# A nanobody against an archaeal Roadblock/LAMTOR2 protein

The target is a Roadblock/LAMTOR2 domain-containing protein from Archaea, possibly just one domain of it.

Target sequence: MEQRVLDGLLATEGVLQVALLDRDGLVTCTAPRHDDTVERLGQAVGPLDASKQSRITLHGEHGCVMAQSLKGGRVLILKCETGVNLGRIRGDFDQAIAAFDAAVL

Starting nanobody sequence: EVQLQASGGGLVQAGGSLRLSCAASGSGFRITYMAWYRQSPGKERELVAKSEGGSTEYADSVKGRFTISNDAAKNTVDLQMNSLKPEDTAVYYCNAFFKILGSPINEYELVWGQGTQVTVSS

Here is the predicted structure of the unmutated complex.
Amino acid sequence: MEQRVLDGLLATEGVLQVALLDRDGLVTCTAPRHDDTVERLGQAVGPLDASKQSRITLHGEHGCVMAQSLKGGRVLILKCETGVNLGRIRGDFDQAIAAFDAAVL
Amino acid sequence: EVQLQASGGGLVQAGGSLRLSCAASGSGFRITYMAWYRQSPGKERELVAKSEGGSTEYADSVKGRFTISNDAAKNTVDLQMNSLKPEDTAVYYCNAFFKILGSPINEYELVWGQGTQVTVSS
């Protein structure tokens, strides 16, 4: 289920990488699979406030990174190209978050 | 949308001073962090100074010579650079961490300004 959600996000036009981190900051799932840049995504977003739902968007010369804390302390991270439709990407990101949060009891 | 504009670079003789300014434009945000970085030819971009929550931090190479200051009313952060050395020659970049107001969650954006060239001649 987790991999299917990340694969769906990766399919959105302009999305380059997606990762799911556990509450200890360890990568548990990526799309594409076998992604050697995932730790740099985690470093780029810095620590999120795990006590509240938080989203950070980083705007750089080579793209955008979006990260949000999930219920249960996990973090969803997405990297996308420059010049893309961020509104659509945010919408798909929100749907993925809702899918993960709905699975937490 | 939030944008940053860096200004104040130029050519100065060693021992001189410059004041860089980084101004945030837009609305619906509160700045929680601003910083200056620099990139010298052939080197990686390095942190020069940052201001976060009333605290300041400086690279060892600029302590005592550079001062970061901010004006929350103007949404600016300045870098006063004194006793400049040829080694301070670089492109200087500012960035800022913005809290988005009115969001149903804690939402932040990190934005970079365009660089401003500082050249220190001996």

The site centers on an exposed strand of the target, Ser54 to Gly60, flanked by Lys52 and Gln53 in a loop and Arg90 on a helix. The nanobody's third binding loop, CDR3, lies along this strand and pairs with it through backbone hydrogen bonds. Residues are numbered sequentially along each chain, not by an antibody scheme.

Nothing here is measured in a lab: every structure is computed, and every effect is judged from those predictions. Each step mutates the nanobody's CDR3 and is compared with the baseline, the best design so far.

## 1. What comes of arginine in place of Tyr108 and asparagine in place of Leu110?

Tyr108 pairs its backbone with the target's Arg55 and Thr57 and rests against Ile56. Leu110 pairs with Thr57 and His59 and touches Leu58. The mutations are predicted to boost binding and become the baseline. Both positions keep their backbone bonds, and the nanobody's Phe97 now reaches Leu58, though some packing on Ile56 and His59 is lost. Polar side chains may suit this partly exposed edge, but neither mutation can take sole credit.

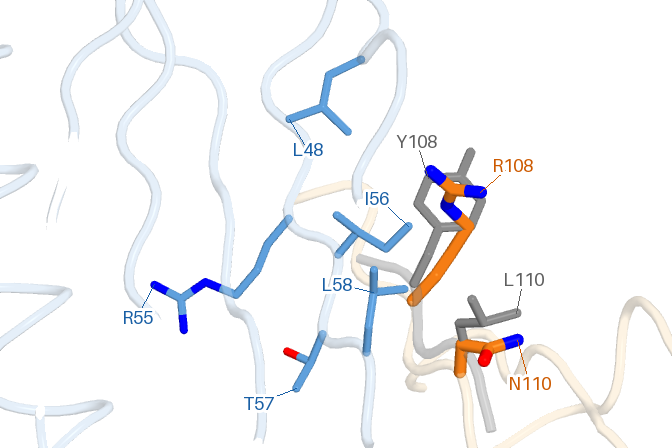
Arg108 and Asn110 beside target Arg55 to Leu58, with old side chains gray, new ones orange and target residues blue. Here and below, any dashes link polar atoms that lie close in one sampled model; the text follows the consensus of the predictions, so the two can differ.

## 2. How does aspartate fare in place of both Glu109 and Asn110?

Glu109 touches the target's Thr57, hydrogen-bonds to His59 and forms a salt bridge with Arg90, while Asn110 lies against Leu58. This step is predicted to diminish binding, so the baseline stays. Asp109 holds His59 but loses Arg90, probably because it is one carbon shorter. Asp110 keeps its contacts, but the nanobody's Phe97 leaves Ile56 and Leu58.

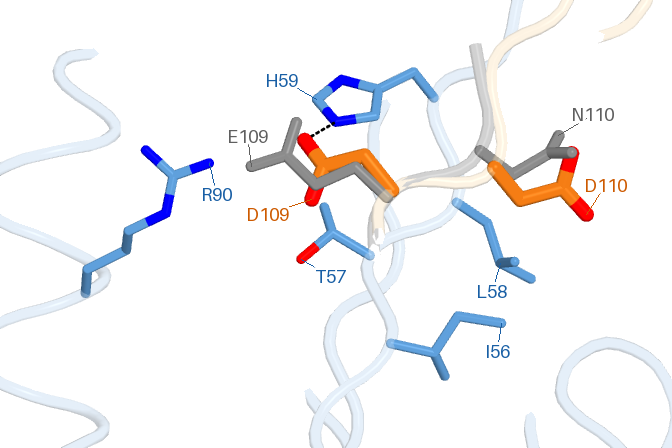
Asp109 and Asp110 with target Thr57, Leu58, His59 and Arg90.

## 3. What about tyrosine in place of Phe98?

Phe98 has no lasting contact with the target. The mutation is predicted to be advantageous and is carried forward. Tyr98 makes no steady contact either, but the nanobody's framework Gln39 gains a hydrogen bond to the target's Glu61. Glu109 packs against His59 again, and Asn110 bonds to the His59 backbone through its side chain instead of its own backbone. The added hydroxyl presumably acts indirectly, perhaps by shifting the loop.

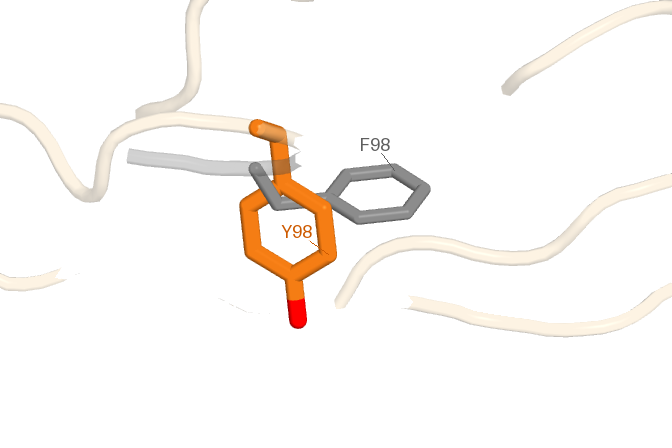
Tyrosine in place of Phe98, with no target residue near enough to draw.

## 4. What happens with tryptophan in place of Phe97 and arginine in place of Asn106?

Phe97 covers the target's Ile56 and Leu58. Asn106 touches Ser54 and forms backbone bonds with Gln53 and Arg55. Together the mutations are predicted to be severely damaging and are dropped. The complex can no longer be modelled reliably. Both side chains are larger, so either might crowd the site.

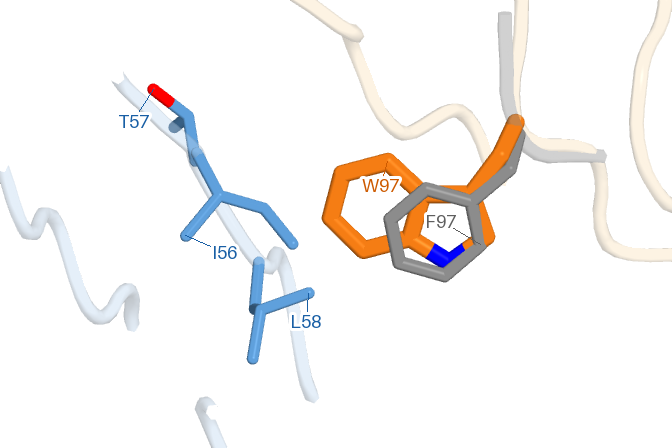
Trp97, overlaid on the baseline's pose, near target Ile56, Thr57 and Leu58.

## 5. What follows from valine in place of Ile105 and glutamine in place of Arg108?

Ile105 leans on the target's Gln53, and Arg108 touches Ile56 alongside its backbone pairing. Binding is predicted to diminish, and the baseline stands. Val105 still meets Gln53, and Gln108 keeps the backbone bonds but misses Ile56. The two shorter side chains may cover less of the target.

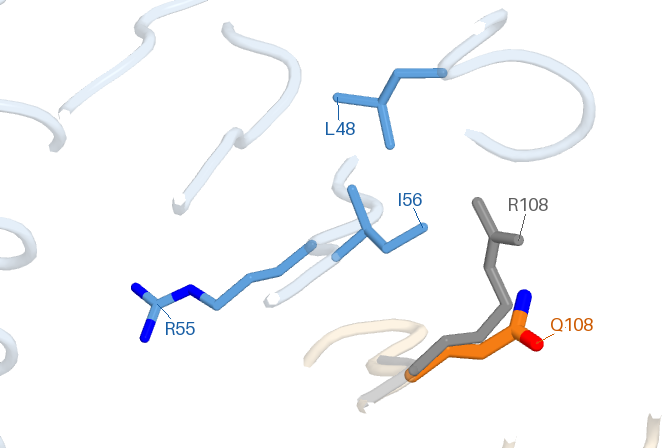
Gln108 with target Leu48, Arg55 and Ile56.

## 6. How does leucine do in place of both Phe97 and Ile105?

Phe97 sits against the target's Ile56 and Leu58, and Ile105 against Gln53. The step is predicted to diminish binding sharply and is not kept. No dependable binding arrangement emerges. Leucine is hydrophobic too, so the loss may reflect shape: it has neither a flat ring nor isoleucine's branch next to the backbone.

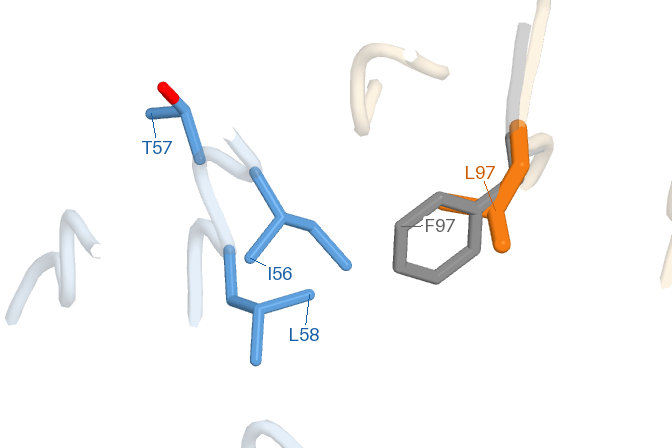
Leu97, overlaid on the baseline's pose, near target Ile56, Thr57 and Leu58.

## 7. What about threonine in place of Ile105 and glycine in place of Glu107?

Ile105 contacts the target's Gln53, while Glu107 lies against Arg55. This pair is predicted to be highly damaging and is discarded. The nanobody's placement becomes uncertain. Glycine removes an acidic side chain beside a positive residue and may loosen the strand, while threonine offers less nonpolar surface.

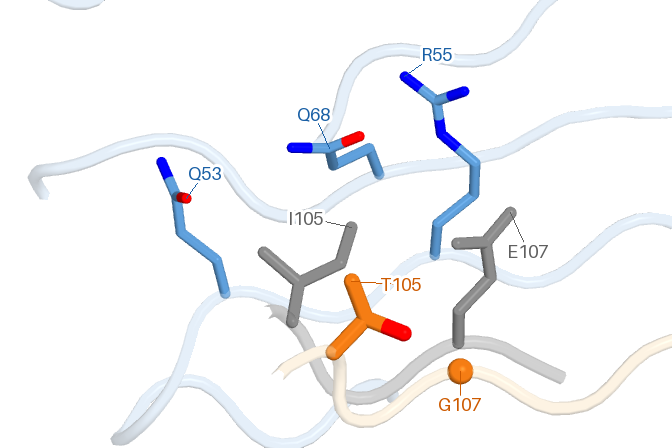
Thr105 and Gly107, overlaid on the baseline's pose, near target Gln53, Arg55 and Gln68.

## 8. What comes of lysine in place of Asn106 and asparagine in place of Glu109?

Asn106 pairs with the target's Gln53 and Arg55, and Glu109 engages Thr57, His59 and Arg90. The mutations are predicted to diminish binding greatly, leaving the baseline unchanged. There is no trustworthy complex to inspect. Adding a positive charge and removing a negative one plausibly suits this basic site poorly.

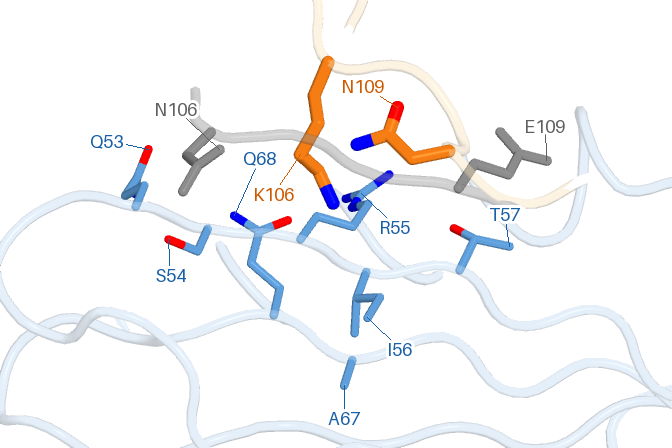
Lys106 and Asn109, overlaid on the baseline's pose, along target Gln53 to Thr57.

## 9. What does arginine in place of Asn106 do by itself?

Asn106 nestles against the target's Ser54, between backbone bonds to Gln53 and Arg55. The mutation is predicted to be severely damaging and is rejected. Its complex cannot be placed reliably, so arginine alone could account for the loss in step 4. A long, positive side chain probably fits badly near the target's Lys52 and Arg55, as may also hold for lysine in step 8.

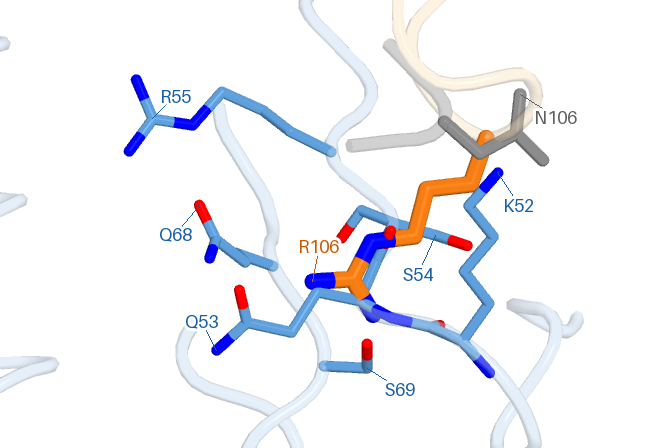
Arg106, overlaid on the baseline's pose, near target Lys52 to Arg55.

## 10. What happens with alanine in place of Glu107 and lysine in place of Arg108?

Glu107 rests on the target's Arg55, and Arg108 pairs with Arg55 and Thr57 while touching Ile56. Binding is predicted to diminish steeply, so neither mutation stays. The model finds no convincing fit. Since lysine preserves the charge at 108, the missing glutamate is the likelier cause, though it is not isolated.

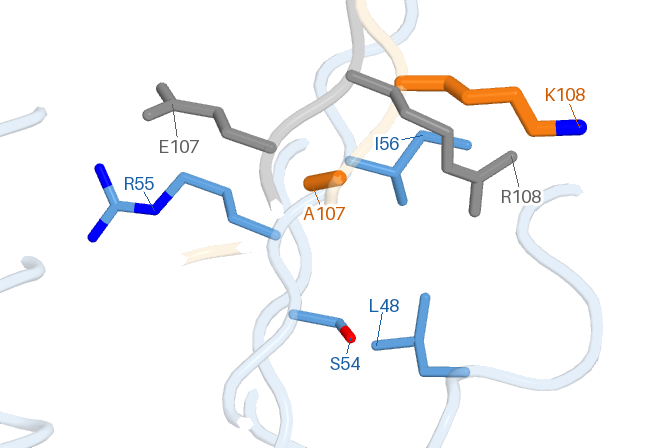
Ala107 and Lys108, overlaid on the baseline's pose, near target Ser54, Arg55 and Ile56.

## 11. How does leucine fare in place of both Glu107 and Asn110?

Glu107 touches the target's Arg55. Asn110 bonds to the backbone of Thr57 and His59 and lies against Leu58. The step is predicted to be very damaging and is set aside. No reliable complex results. The starting design binds in the model with Leu110, so suspicion falls mainly on position 107, where bulk may not substitute for charge.

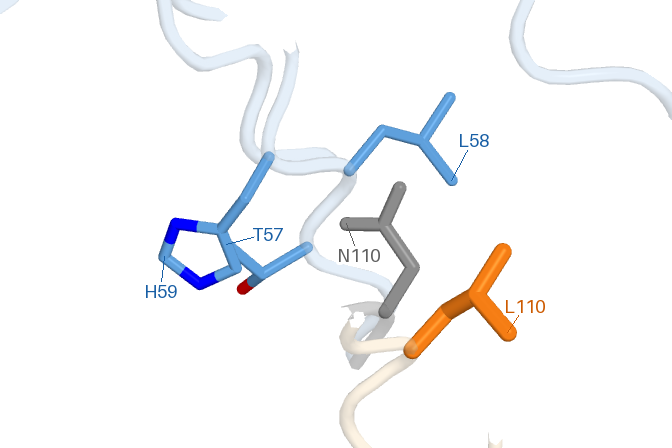
Leu110 with target Thr57, Leu58 and His59.

## 12. What about tyrosine in place of both Phe97 and Arg108?

Phe97 touches the target's Ile56 and Leu58, while Arg108 touches Ile56 and pairs with Arg55 and Thr57. The combination is predicted to boost binding and becomes the baseline. Tyr97 packs against Leu58, and the restored Tyr108 keeps the backbone bonds. Both let go of Ile56, so the contacts do not explain the gain.

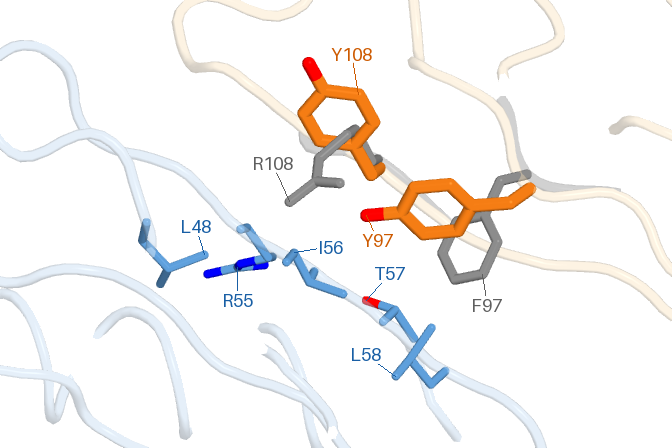
Tyr97 and Tyr108 beside target Arg55 to Leu58.

## 13. What follows from glutamate in place of Pro104 and alanine in place of Glu109?

Pro104 only grazes the target's Lys52, whereas Glu109 engages Thr57, His59 and Arg90. These mutations are predicted to diminish binding heavily and are dropped. Glu104 finds no stable partner, and Ala109 merely brushes Thr57. Losing the hydrogen bond and salt bridge probably matters, though removing proline could also relax the loop.

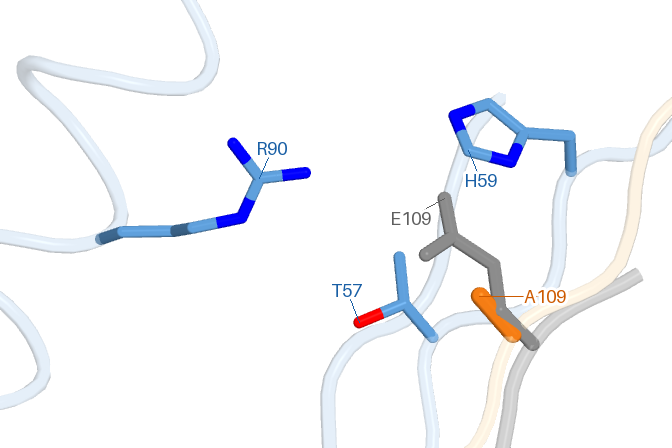
Ala109 with target Thr57, His59 and Arg90.

## 14. What comes of threonine in place of Ile105 and serine in place of Glu107?

Ile105 and Glu107 lie against the target's Gln53 and Arg55, respectively. The pair is predicted to be strongly damaging, and the baseline holds. The binding position is left unresolved. Serine is less flexible than the glycine of step 7, so looseness alone is an unlikely explanation. Lost charge or lost packing fits both steps.

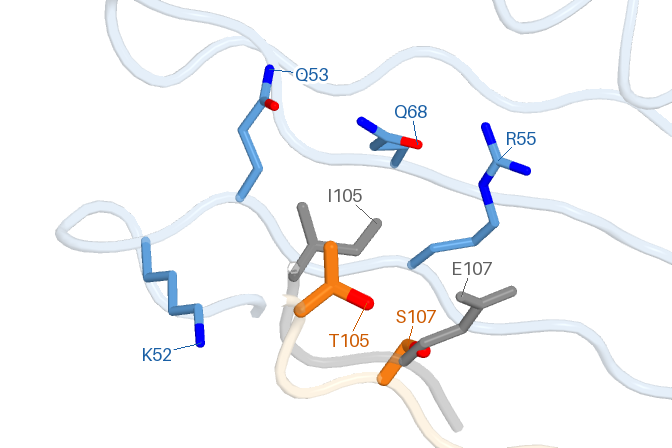
Thr105 and Ser107, overlaid on the baseline's pose, near target Lys52, Gln53 and Arg55.

## 15. What happens with phenylalanine in place of Tyr97 and leucine in place of Asn110?

Both old residues touch the target's Leu58, and Asn110 also bonds to Thr57 and His59. Returning to the starting residues is predicted to diminish binding, so the baseline remains. Phe97 only skims Ile56 and Leu58, while Leu110 makes backbone bonds to Thr57 and His59. The nanobody's Val111 meets His59, and its Arg45 forms a salt bridge with the target's Glu61 as Gln39 lets go. These gains apparently do not offset weaker packing at 97 or the lost amide at 110.

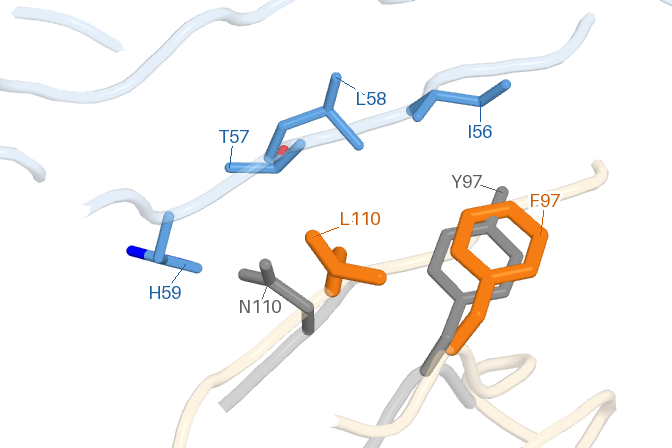
Phe97 and Leu110 beside target Ile56 to His59.

## 16. How about leucine in place of Tyr108 and alanine in place of Asn110?

Tyr108 pairs with the target's Arg55 and Thr57, and Asn110 with Thr57 and the His59 backbone. This step is predicted to be severely damaging and is not adopted. No credible complex is modelled. Backbone bonds are possible with either new residue, so side chains probably help hold the strands together.

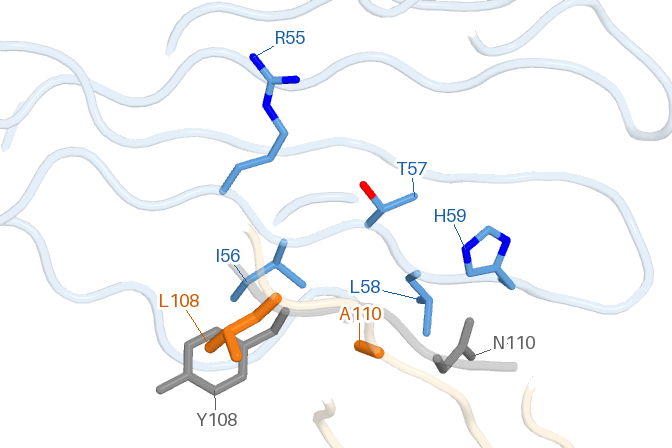
Leu108 and Ala110 along target Arg55 to His59.

## 17. What follows from leucine in place of Glu109 and histidine in place of Asn110?

Both old residues hydrogen-bond to the target's His59, and Glu109 also pairs with Arg90. Binding is predicted to diminish drastically, and the mutations are discarded. The pose becomes unreliable. Leucine cannot supply glutamate's polar bonds, and histidine may be awkward beside Leu58 and His59.

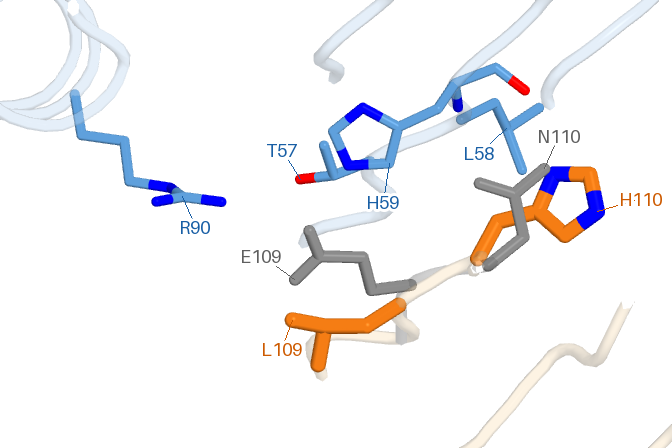
Leu109 and His110, overlaid on the baseline's pose, near target Thr57, His59 and Arg90.

## 18. What about leucine in place of Ile105 and glutamine in place of Tyr108?

Ile105 touches the target's Gln53, and Tyr108 pairs with Arg55 and Thr57. The mutations are predicted to be deeply damaging and are left behind. The model cannot settle on a complex. Isoleucine and tyrosine both favor extended strands, so replacing them may weaken the loop's pairing shape.

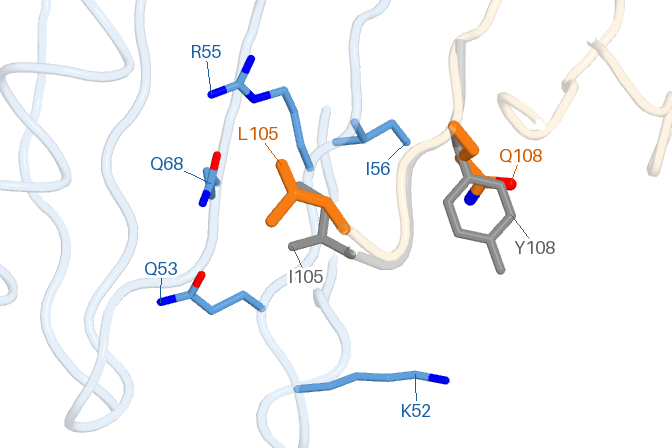
Leu105 and Gln108 near target Gln53, Arg55 and Ile56.

## 19. How does glutamine fare in place of both Pro104 and Asn110?

Pro104 brushes the target's Lys52, and Asn110 contacts Thr57, Leu58 and His59. This step is predicted to diminish binding substantially and is not kept. Gln104 has no steady contact, Gln110 retains those partners, and the nanobody's Gln39 loses the target's Glu61. So small a change in contacts hardly explains the drop, and proline's rigidity may matter.

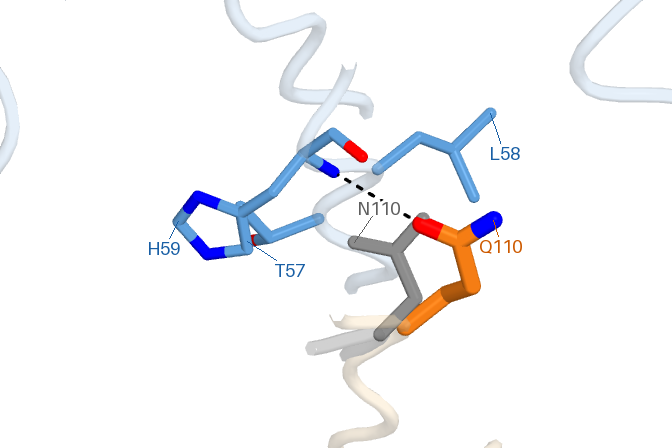
Gln110 with target Thr57, Leu58 and His59.

## What does this target want from a binder?

The best design comes from step 12 and differs from the start by Tyr97, Tyr98 and Asn110. It is predicted to bind much better, though confidence in its modelled interface is only moderate.

Final nanobody sequence: EVQLQASGGGLVQAGGSLRLSCAASGSGFRITYMAWYRQSPGKERELVAKSEGGSTEYADSVKGRFTISNDAAKNTVDLQMNSLKPEDTAVYYCNAYYKILGSPINEYENVWGQGTQVTVSS

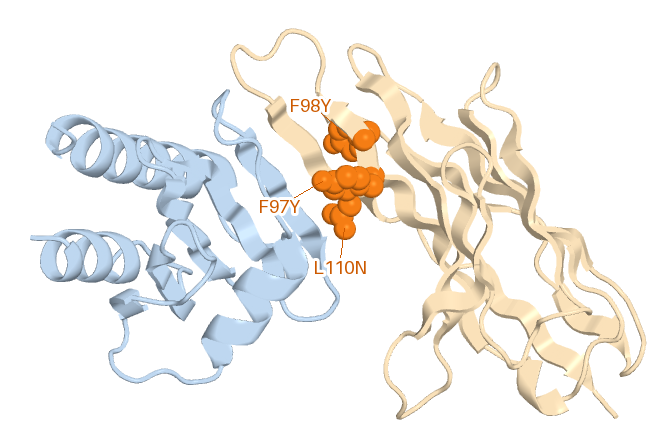
The final complex, with the target pale blue, the nanobody pale orange and the side chains that differ from the start as orange spheres.

The predictions favor an extended CDR3 whose positions 106, 108 and 110 pair with the target's backbone from Gln53 to His59. They favor compact asparagine at 106 and 110, tyrosine or arginine at 108, and isoleucine at 105 against the target's Gln53. Glutamate is preferred at 107, beside the target's Arg55, and at 109, where it reaches His59 and Arg90. Tyrosine is favored at 97, over the target's Leu58, and at 98, away from direct contact. The framework's Gln39 and Trp112 add hydrogen bonds to the target's Glu61 and His59.

The predictions argue against a long, positive side chain at 106, and against shortening or neutralizing the glutamates, giving up the ring at 97, or replacing Pro104 or Ile105. Only the effects of Tyr98 and Arg106 are isolated, so the other preferences are inferred from paired mutations.